# Reviewing a minibinder against an Ornithinimicrobiaceae helix-turn-helix transcriptional regulator

Target regulator: MGDLSETNHVPYARPRMDTGHLRELRLRKGMSQHALSFKVGVQGAAAISAWERGVATPRPSTLLRVAEVLGVDPIELLAVDGREGGTLRELRVVRGMTLRELADIASTSSSTLRRWESGDFVRVPGADVVRALARALDVDPAQVEAALMRARSATGERP

Starting binder, 87 residues: SKIIISATADDGSVLLEIEKGNKTMFLQIDKDDDPNYYPVTVAVVNDDETRTLDVDVTLETIKKIVEIFIEVDDDDPFKSIEDYLNQ

Predicted starting complex, target first:
């Protein structure tokens, strides 16, 4: 009896915005939501409002533009759990990459990469895959391995 | 109660805003993923509280999420959607 598709979904590894910090940084720069939308090249203030309310998240490339306009490191815009070293998802998003883009570089599927990011896997990817991910993310392979191990451990702790 | 639906396409995503009475659901659907599954953020705003979950689901499941929010007369549509997704 396999574990095939016993649910209607696979957890999606999209990081959450630190919505309060995003709003604070925008206001510190004296920008309206419309002004920020114009500078980052999105369709009107509604997108910014949705991000600040936590009902939507920018795509990774747009996150980079927001960070650039606000003068901060992209990681500051994400809600992080206080763990050191960053998750694999965070490392990907701050490089402006979609799941598909990084999966293509690592010669794997988006579904497999999603599972690696969420910790929903049994086998750690091989050294060649780890090195490909590290190269694409511009980090040491050890950082990728640590992110994978932390994600798997966190998944095992869920009740 | 009236149903109001609006859609915004932006940066490779579609954001659906569905209003029913005093409750609003947002669905952010990305287009760049696996053709069989779509990354979706479901957010339900009820008064002051926003509750969200992220799922990677089929188009059929997206339709069901919308149906639950719109057609089920429910005090807690987020919970109903969450229960459906966890079955």
């Amino acid at each position: 009896m396999g574990d095939l598709s016993e649910t209607n979904h696979v957890p999606y590894a999209r990081p959450r915005m630190d919505t309060g910090h995003l709003r604070e940084l925008r206001l510190r720069k004296g920008m309206s939501q419309h002004a920020l939308s114009f500078k980052v090249g999105v369709q009107g203030a509604a997108a910014i409002s949705a991000w600040e309310r936590g009902v939507a998240t920018p795509r990774p490339s747009t996150l980079l533009r927001v960070a650039e306009v606000l003068g901060v490191d992209p990681i500051e815009l994400l809600a992080v759990d206080g763990r050191e070293g960053g998750t694999l998802r965070e490392l990907r998003v701050v490089r402006g990459m979609t799941l598909r883009e990084l999966a293509d570089i690592a010669s794997t599927s988006s579904s497999t990469l999603r599972r690696w990011e969420s910790g929903d896997f049994v086998r750690v990817p091989g050294a060649d895959v780890v090195r490909a991910l590290a190269r694409a993310l511009d980090v040491d392979p050890a950082q990728v391995e640590a992110a994978l191990m932390r994600a798997r451990s966190a998944t095992g702790e869920r009740p | 109660s009236k149903i109001i639906i609006s859609a915004t396409a932006d940066d490779g995503s579609v954001l659906l805003e569905i209003e029913k009475g005093n409750k609003t659901m947002f669905l952010q659907i990305d287009k760049d993923d696996d053709p069989n599954y779509y990354p979706v953020t479901v957010a339900v705003v009820n008064d002051d509280e926003t509750r969200t979950l992220d799922v990677d689901v089929t188009l059929e499941t997206i339709k069901k999420i919308v149906e639950i929010f719109i057609e089920v007369d429910d005090d807690d549509p987020f919970k109903s959607i969450e229960d459906y997704l966890n079955q």

The starting binder laid its sheet against target Val55, Ala56 and Thr57. Its fifth strand ran beside the target loop from His9 to Arg16, and its own loops reached target Arg59, Thr62 and Ser111. Nothing here was measured; all structures and outcomes are predictions.

## p.Tyr84Trp

When p.Tyr84Trp was modeled, the complex was essentially unaffected. Tyr84, in binder helix 2, had only grazed target Asn8. Tryptophan made no lasting contact, while binder Leu85 settled against target His9. The starting sequence remained the working design.

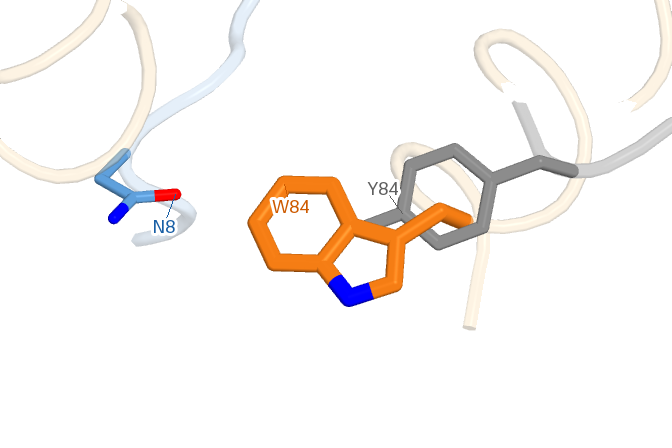
p.Tyr84Trp beside target Asn8, with the old side chain gray, the new one orange and target residues blue. Throughout, dashed lines are the polar contacts of just the one model drawn; only those that persist from model to model count as bonds in the text.

## p.Asp11Asn + p.Asp54Phe

Think of p.Asp11Asn + p.Asp54Phe as a predicted downgrade to binding. The mutant could not be placed reliably and was dropped. Binder Asp11 had hydrogen-bonded to target Arg59 and Thr62, and binder Asp54 had formed a salt bridge with target Arg16. Removing negative charges near arginines plausibly hurt, though neither change was isolated.

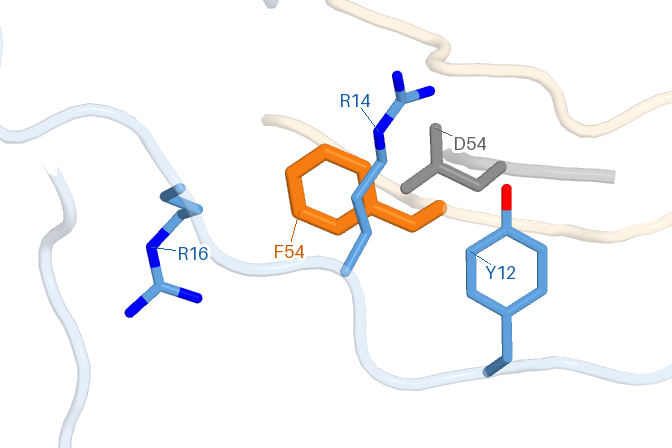
p.Asp54Phe with target Tyr12, Arg14 and Arg16.

## p.Gln28Glu + p.Val57Pro + p.Gln87His

Should p.Gln28Glu + p.Val57Pro + p.Gln87His be made, the prediction ran, recognition would deteriorate. No dependable binding arrangement emerged. Binder Gln28 had hydrogen-bonded to target Arg14 and the Thr57 backbone, binder Val57 had rested on target His9, and binder Gln87 was peripheral. Glutamate lacks glutamine's side-chain donor and proline disrupts strands, so either could have contributed.

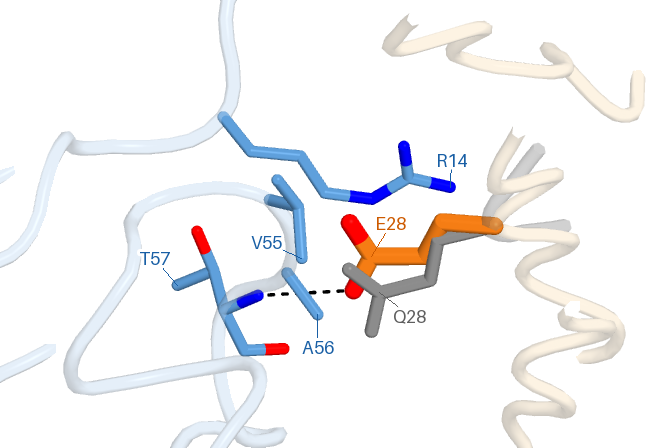
p.Gln28Glu with target Arg14, Val55, Ala56 and Thr57.

## p.Asp34Glu

Carrying p.Asp34Glu, the binder was predicted to bind more strongly than the working design. In this loop, aspartate had hydrogen-bonded to target Ser111. Glutamate instead bonded to and leaned on target Ser110, and formed a salt bridge with Arg100. The extra methylene apparently brought the charge within reach of a partner. Although binder Pro39 lost its packing against target Tyr12, the change was carried forward.

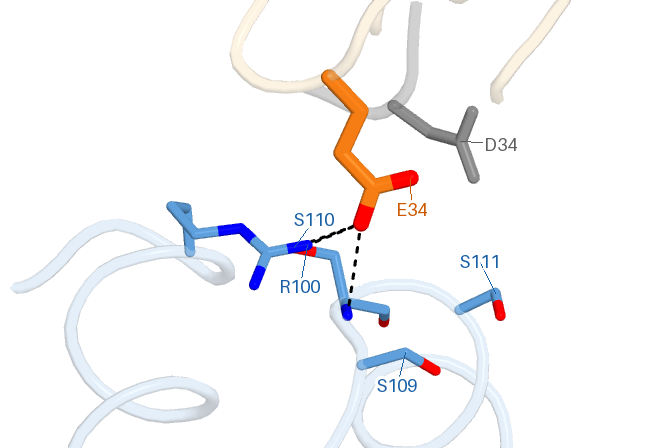
p.Asp34Glu with target Arg100, Ser110 and Ser111.

## p.Glu34Asn + p.Leu53Glu + p.Asn86Tyr

As I read the prediction, p.Glu34Asn + p.Leu53Glu + p.Asn86Tyr was a loss for binding. Shorter, neutral Asn34 gave up target Arg100 and Ser110, and the binder shifted. Binder position 53 made no steady contact in either form, and position 86 stayed marginal. The lost salt bridge was a reasonable but unisolated suspect.

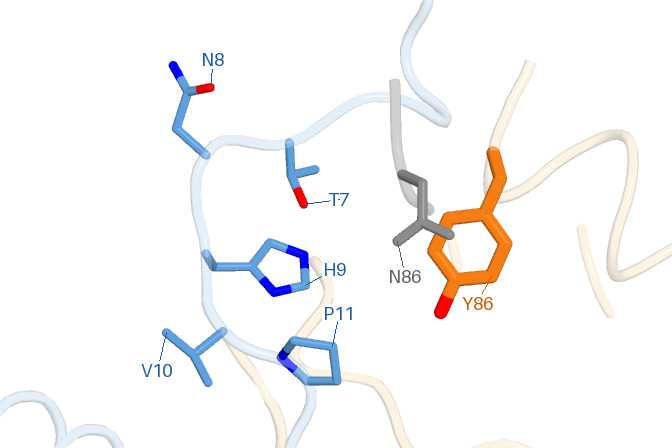
p.Asn86Tyr with target Thr7 through Pro11.

## p.Asp10Asn + p.Asp33Glu + p.Val55Leu

When p.Asp10Asn + p.Asp33Glu + p.Val55Leu was modeled, the complex was about as stable as before. Binder residue 10 released target Val42 and Gln43, binder residue 33 loosened from target Arg100, and binder residue 55 lost a faint contact. New hydrogen bonds from binder Asp11 and Gln28 to target Arg59 and Arg14, respectively, may have compensated. None of these changes was kept.

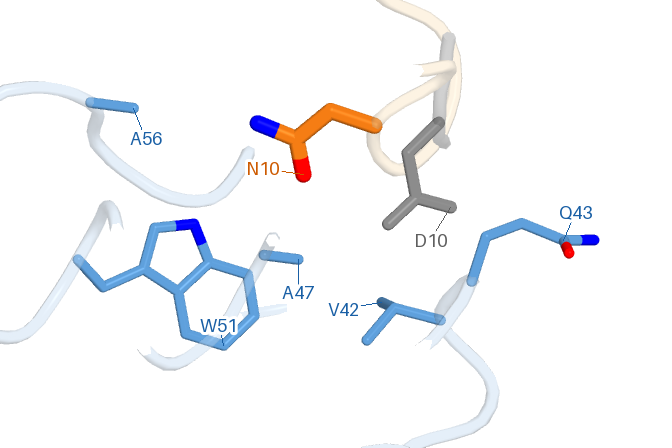
p.Asp10Asn with target Val42, Gln43, Ala47, Trp51 and Ala56.

## p.Asp10Glu + p.Glu34Asn

Were p.Asp10Glu + p.Glu34Asn made, recognition would be expected to deteriorate. Binder Glu10 still touched target Val42 but lost the hydrogen bond to the Gln43 backbone. Binder Asn34 again surrendered target Arg100 and Ser110. A new salt bridge between binder Asp32 and target Arg114 seemingly could not make up the difference.

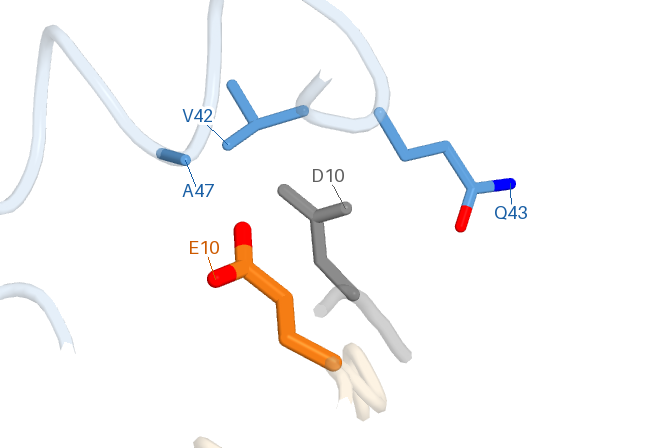
p.Asp10Glu with target Val42, Gln43 and Ala47.

## p.Phe26Tyr + p.Asp33Glu + p.Asp56Phe

With p.Phe26Tyr + p.Asp33Glu + p.Asp56Phe, the mutant was computed to be a stronger binder, and it became the working design. Binder Tyr26 kept its ring against target Val55 and added a hydrogen bond to Arg53. Binder Glu33 lay against target Leu99 and hydrogen-bonded with Arg100 and Ser110.

On strand 5, binder Phe56 traded a salt bridge with target Arg114 for packing against Val10, Tyr12 and Arg114, and paired its backbone with Val10. An aromatic ring plausibly suited that partly nonpolar patch, but the gain belonged to the three changes together.

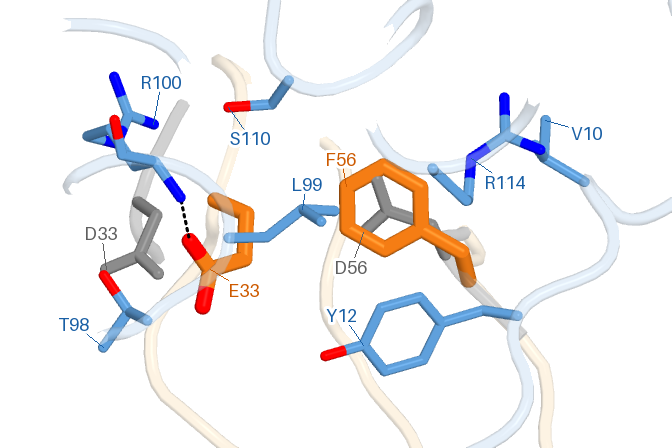
p.Asp56Phe and p.Asp33Glu with target Val10, Tyr12, Leu99, Arg100, Ser110 and Arg114.

## p.Thr8Val + p.Thr52Leu

The way I see it, p.Thr8Val + p.Thr52Leu was a predicted gain for binding. Both threonines had made only glancing contact. Binder Val8, on strand 1, now paired backbones with target Gln43, and binder Leu52, on strand 5, covered target Val55. Nearby, binder Ala7 nestled against target Gly44 and Ala47, while binder Asp10 exchanged its hold on target Val42 and Gln43 for a backbone bond to Gly41. Added nonpolar burial and a closer first strand may both have helped. Both changes were retained.

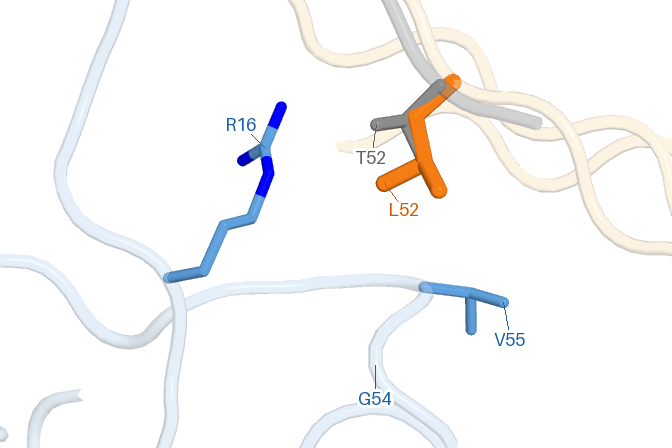
p.Thr52Leu with target Arg16, Gly54 and Val55.

## p.Ala9Val + p.Pro39Asp

When p.Ala9Val + p.Pro39Asp was modeled, the complex was destabilized. Binder Pro39, on strand 4, had rested against target Tyr12. Aspartate instead formed a salt bridge with target Arg114 and a backbone hydrogen bond to Arg14. The binder shifted, its Val9 found no steady partner, and its new Ala7 and Val8 contacts disappeared. The added ion pair apparently did not repay the disturbed fit.

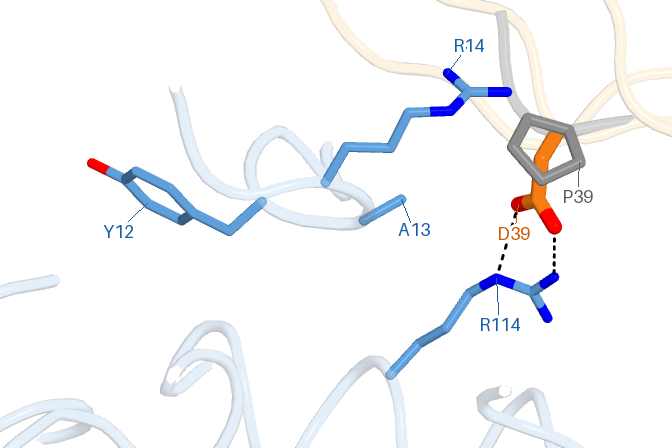
p.Pro39Asp with target Tyr12, Ala13, Arg14 and Arg114.

## p.Leu52Tyr + p.Asp54Met

Think of p.Leu52Tyr + p.Asp54Met as a severe downgrade to predicted binding. No trustworthy complex was obtained. Binder Asp54 had paired backbones with target Tyr12 and bridged both Arg14 and Arg16, whose charges methionine cannot balance. Replacing binder Leu52 with a bulkier ring beside target Val55 may also have contributed.

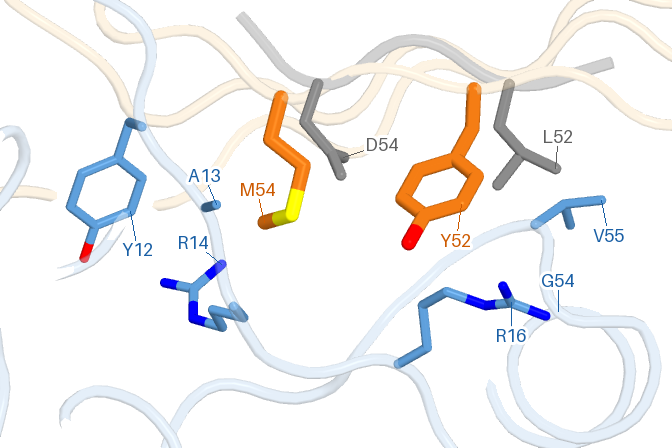
p.Asp54Met and p.Leu52Tyr with target Tyr12, Arg14, Arg16 and Val55.

## p.Ala43Gly + p.Val45Ala + p.Tyr84Arg

Should p.Ala43Gly + p.Val45Ala + p.Tyr84Arg be made, the forecast was for poorer recognition. Trimming the two strand 4 side chains removed their contact with target Val55, while binder Arg84 lost tyrosine's hold on target Asn8. The binder moved and shed its Ala7 and Val8 contacts. Thinner nonpolar cover over target Val55 was one plausible cause, and glycine's flexibility another.

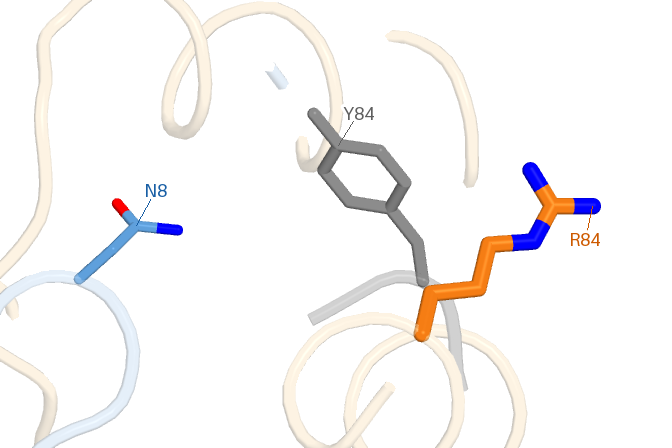
p.Tyr84Arg with target Asn8.

## p.Pro39Asp

Carrying p.Pro39Asp alone, the binder was predicted to be far weaker than the working design. Packing against target Tyr12 gave way to a backbone hydrogen bond with Arg14. Farther off, binder Asp10 and Glu33 lost salt bridges to target Arg65 and Arg59, respectively. This change was therefore sufficient to do harm, perhaps because proline's rigid, nonpolar ring helped seat the sheet.

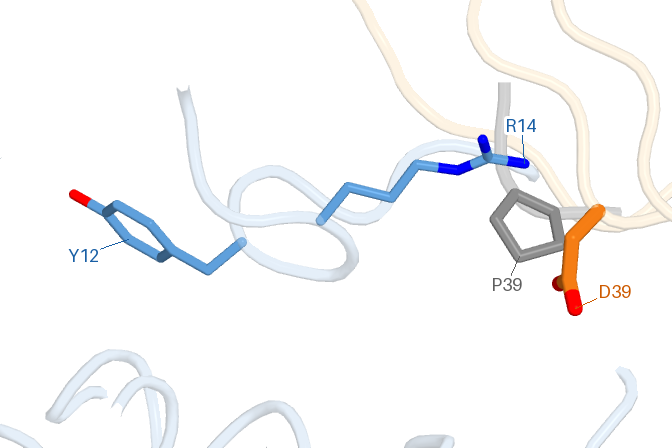
p.Pro39Asp with target Tyr12 and Arg14.

## p.Ser13Thr

To my eye, p.Ser13Thr was a loss for computed binding. Serine, on binder strand 2, had sat against target Arg59, whereas threonine only brushed it. Binder Ala7 also left target Gly44, although binder Glu33 gained contact with target Leu99. The extra methyl may have fitted poorly among these particular neighbors, but the contacts gave no firm explanation.

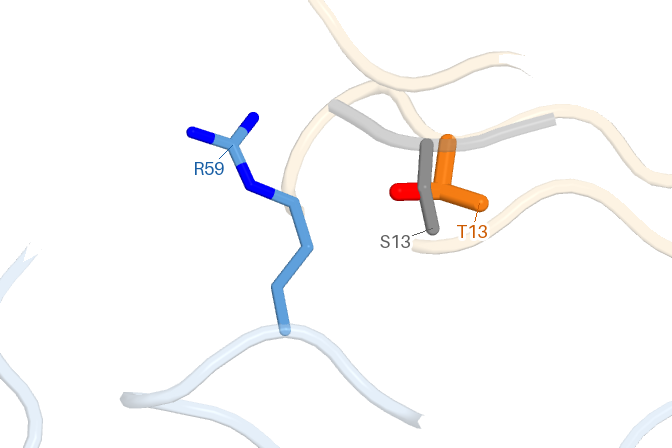
p.Ser13Thr with target Arg59.

## p.Lys31Gln + p.Asp54Ile + p.Phe56Val

When p.Lys31Gln + p.Asp54Ile + p.Phe56Val was modeled, the complex was greatly destabilized. The binder's placement became uncertain. Its Lys31 had scarcely reached target Arg59, so suspicion fell on strand 5. Isoleucine could not replace the salt bridges to target Arg14 and Arg16, and valine offered less surface than phenylalanine to target Val10 and Tyr12.

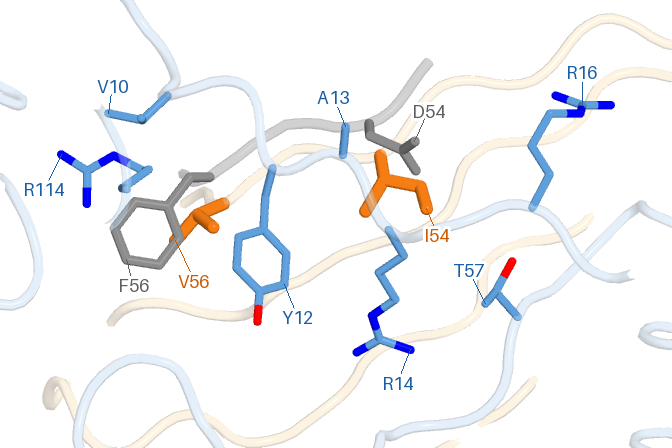
p.Asp54Ile and p.Phe56Val with target Val10, Tyr12, Arg14, Arg16 and Arg114.

## p.Ala7Glu

Think of p.Ala7Glu as a large predicted downgrade to binding. Alanine had fitted closely against target Gly44 and Ala47, while glutamate merely skimmed Gln43 and Ala46. Binder Val8 and Asp10 lost their backbone bonds to the target, and Asp10 also lost its salt bridge with target Arg65. A long, charged side chain probably lacked room here and displaced strand 1.

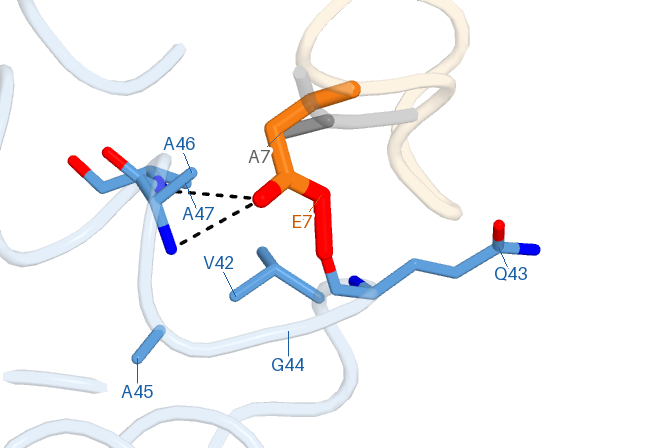
p.Ala7Glu with target Val42 through Ala47.

## p.Ala9Leu + p.Glu33Lys

Were p.Ala9Leu + p.Glu33Lys made, recognition would be expected to deteriorate sharply. The mutant found no convincing position on the target. Binder Glu33 had formed a salt bridge with target Arg59, which lysine would tend to repel. Binder Ala9 had lain near target Gly41 and Val42, where leucine might crowd. The two effects could not be separated.

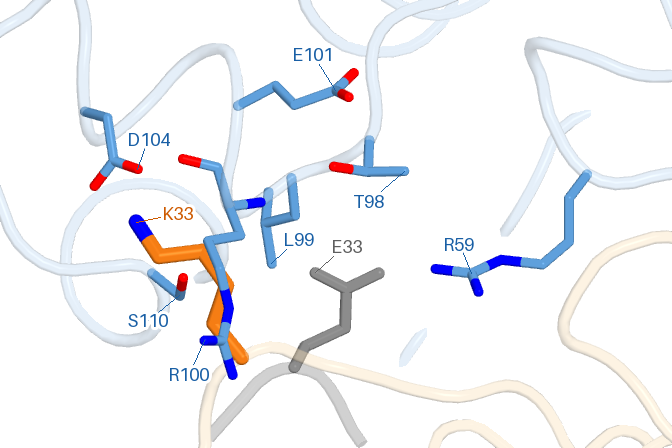
p.Glu33Lys, superimposed on the earlier design's pose, with target Arg59, Leu99, Arg100 and Ser110.

## p.Asp11Glu + p.Ser13Thr + p.Glu17Ile

Carrying p.Asp11Glu + p.Ser13Thr + p.Glu17Ile, the binder was predicted to be stronger than the working design, and all three changes were kept. Binder Glu11 retained the backbone hydrogen bond to target Arg59, while binder Asp10 took over the bond to target Thr62 and regained Val42. Binder Thr13 now rested on target Arg59, and binder Ile17 lightly touched target Ala46.

Strand 1 also rearranged: binder Ala7 lost its packing, and binder Val8 leaned on target Gln43 instead of pairing with its backbone. Since p.Ser13Thr alone had been unfavorable, its companions apparently outweighed or altered its effect.

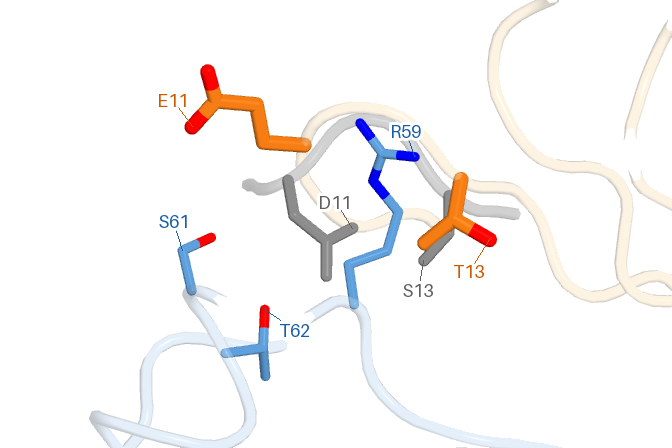
p.Asp11Glu and p.Ser13Thr with target Arg59, Ser61 and Thr62.

## The resulting design

That last mutant was the best overall, with a confidently modeled interface and far better predicted binding than the start. It carried p.Thr8Val + p.Asp11Glu + p.Ser13Thr + p.Glu17Ile + p.Phe26Tyr + p.Asp33Glu + p.Asp34Glu + p.Thr52Leu + p.Asp56Phe.

Final binder: SKIIISAVADEGTVLLIIEKGNKTMYLQIDKDEEPNYYPVTVAVVNDDETRLLDVFVTLETIKKIVEIFIEVDDDDPFKSIEDYLNQ

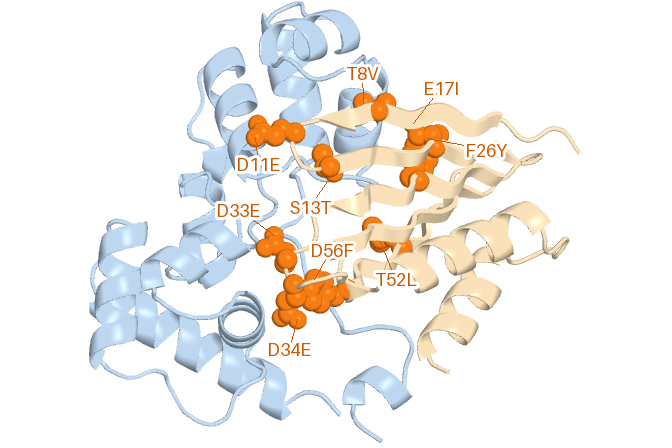
The final complex, with the target pale blue, the binder pale orange and side chains differing from the start as orange spheres.

## What this target wants from a binder

The predictions favored well-placed acids facing the target's arginines: binder Asp54 against target Arg14 and Arg16, binder Asp30 against target Arg14, and binder Asp10 against target Arg65. Every mutant lacking Asp54 lost its reliable placement, though each carried other changes. Glutamate outperformed aspartate at binder position 34 and, together with Glu33, finally engaged target Leu99, Arg100, Ser110 and Ser111.

They also favored nonpolar packing beside backbone pairing. Binder Asp54 and Phe56 paired with target Tyr12 and Val10, while the rings of binder Pro39 and Phe56 covered that tyrosine. Binder Leu15, Tyr26, Gln28 and Ala43 covered target Val55 and Ala56, and binder Val8 met target Gln43 and Ala47.

The clearest things to avoid were acids at binder positions 7 and 39, each strongly disfavored alone. Combined changes also cautioned against lysine at binder position 33, asparagine at 34 and smaller side chains on strand 4. In these models, negative charge helped where it reached a partner without displacing close packing.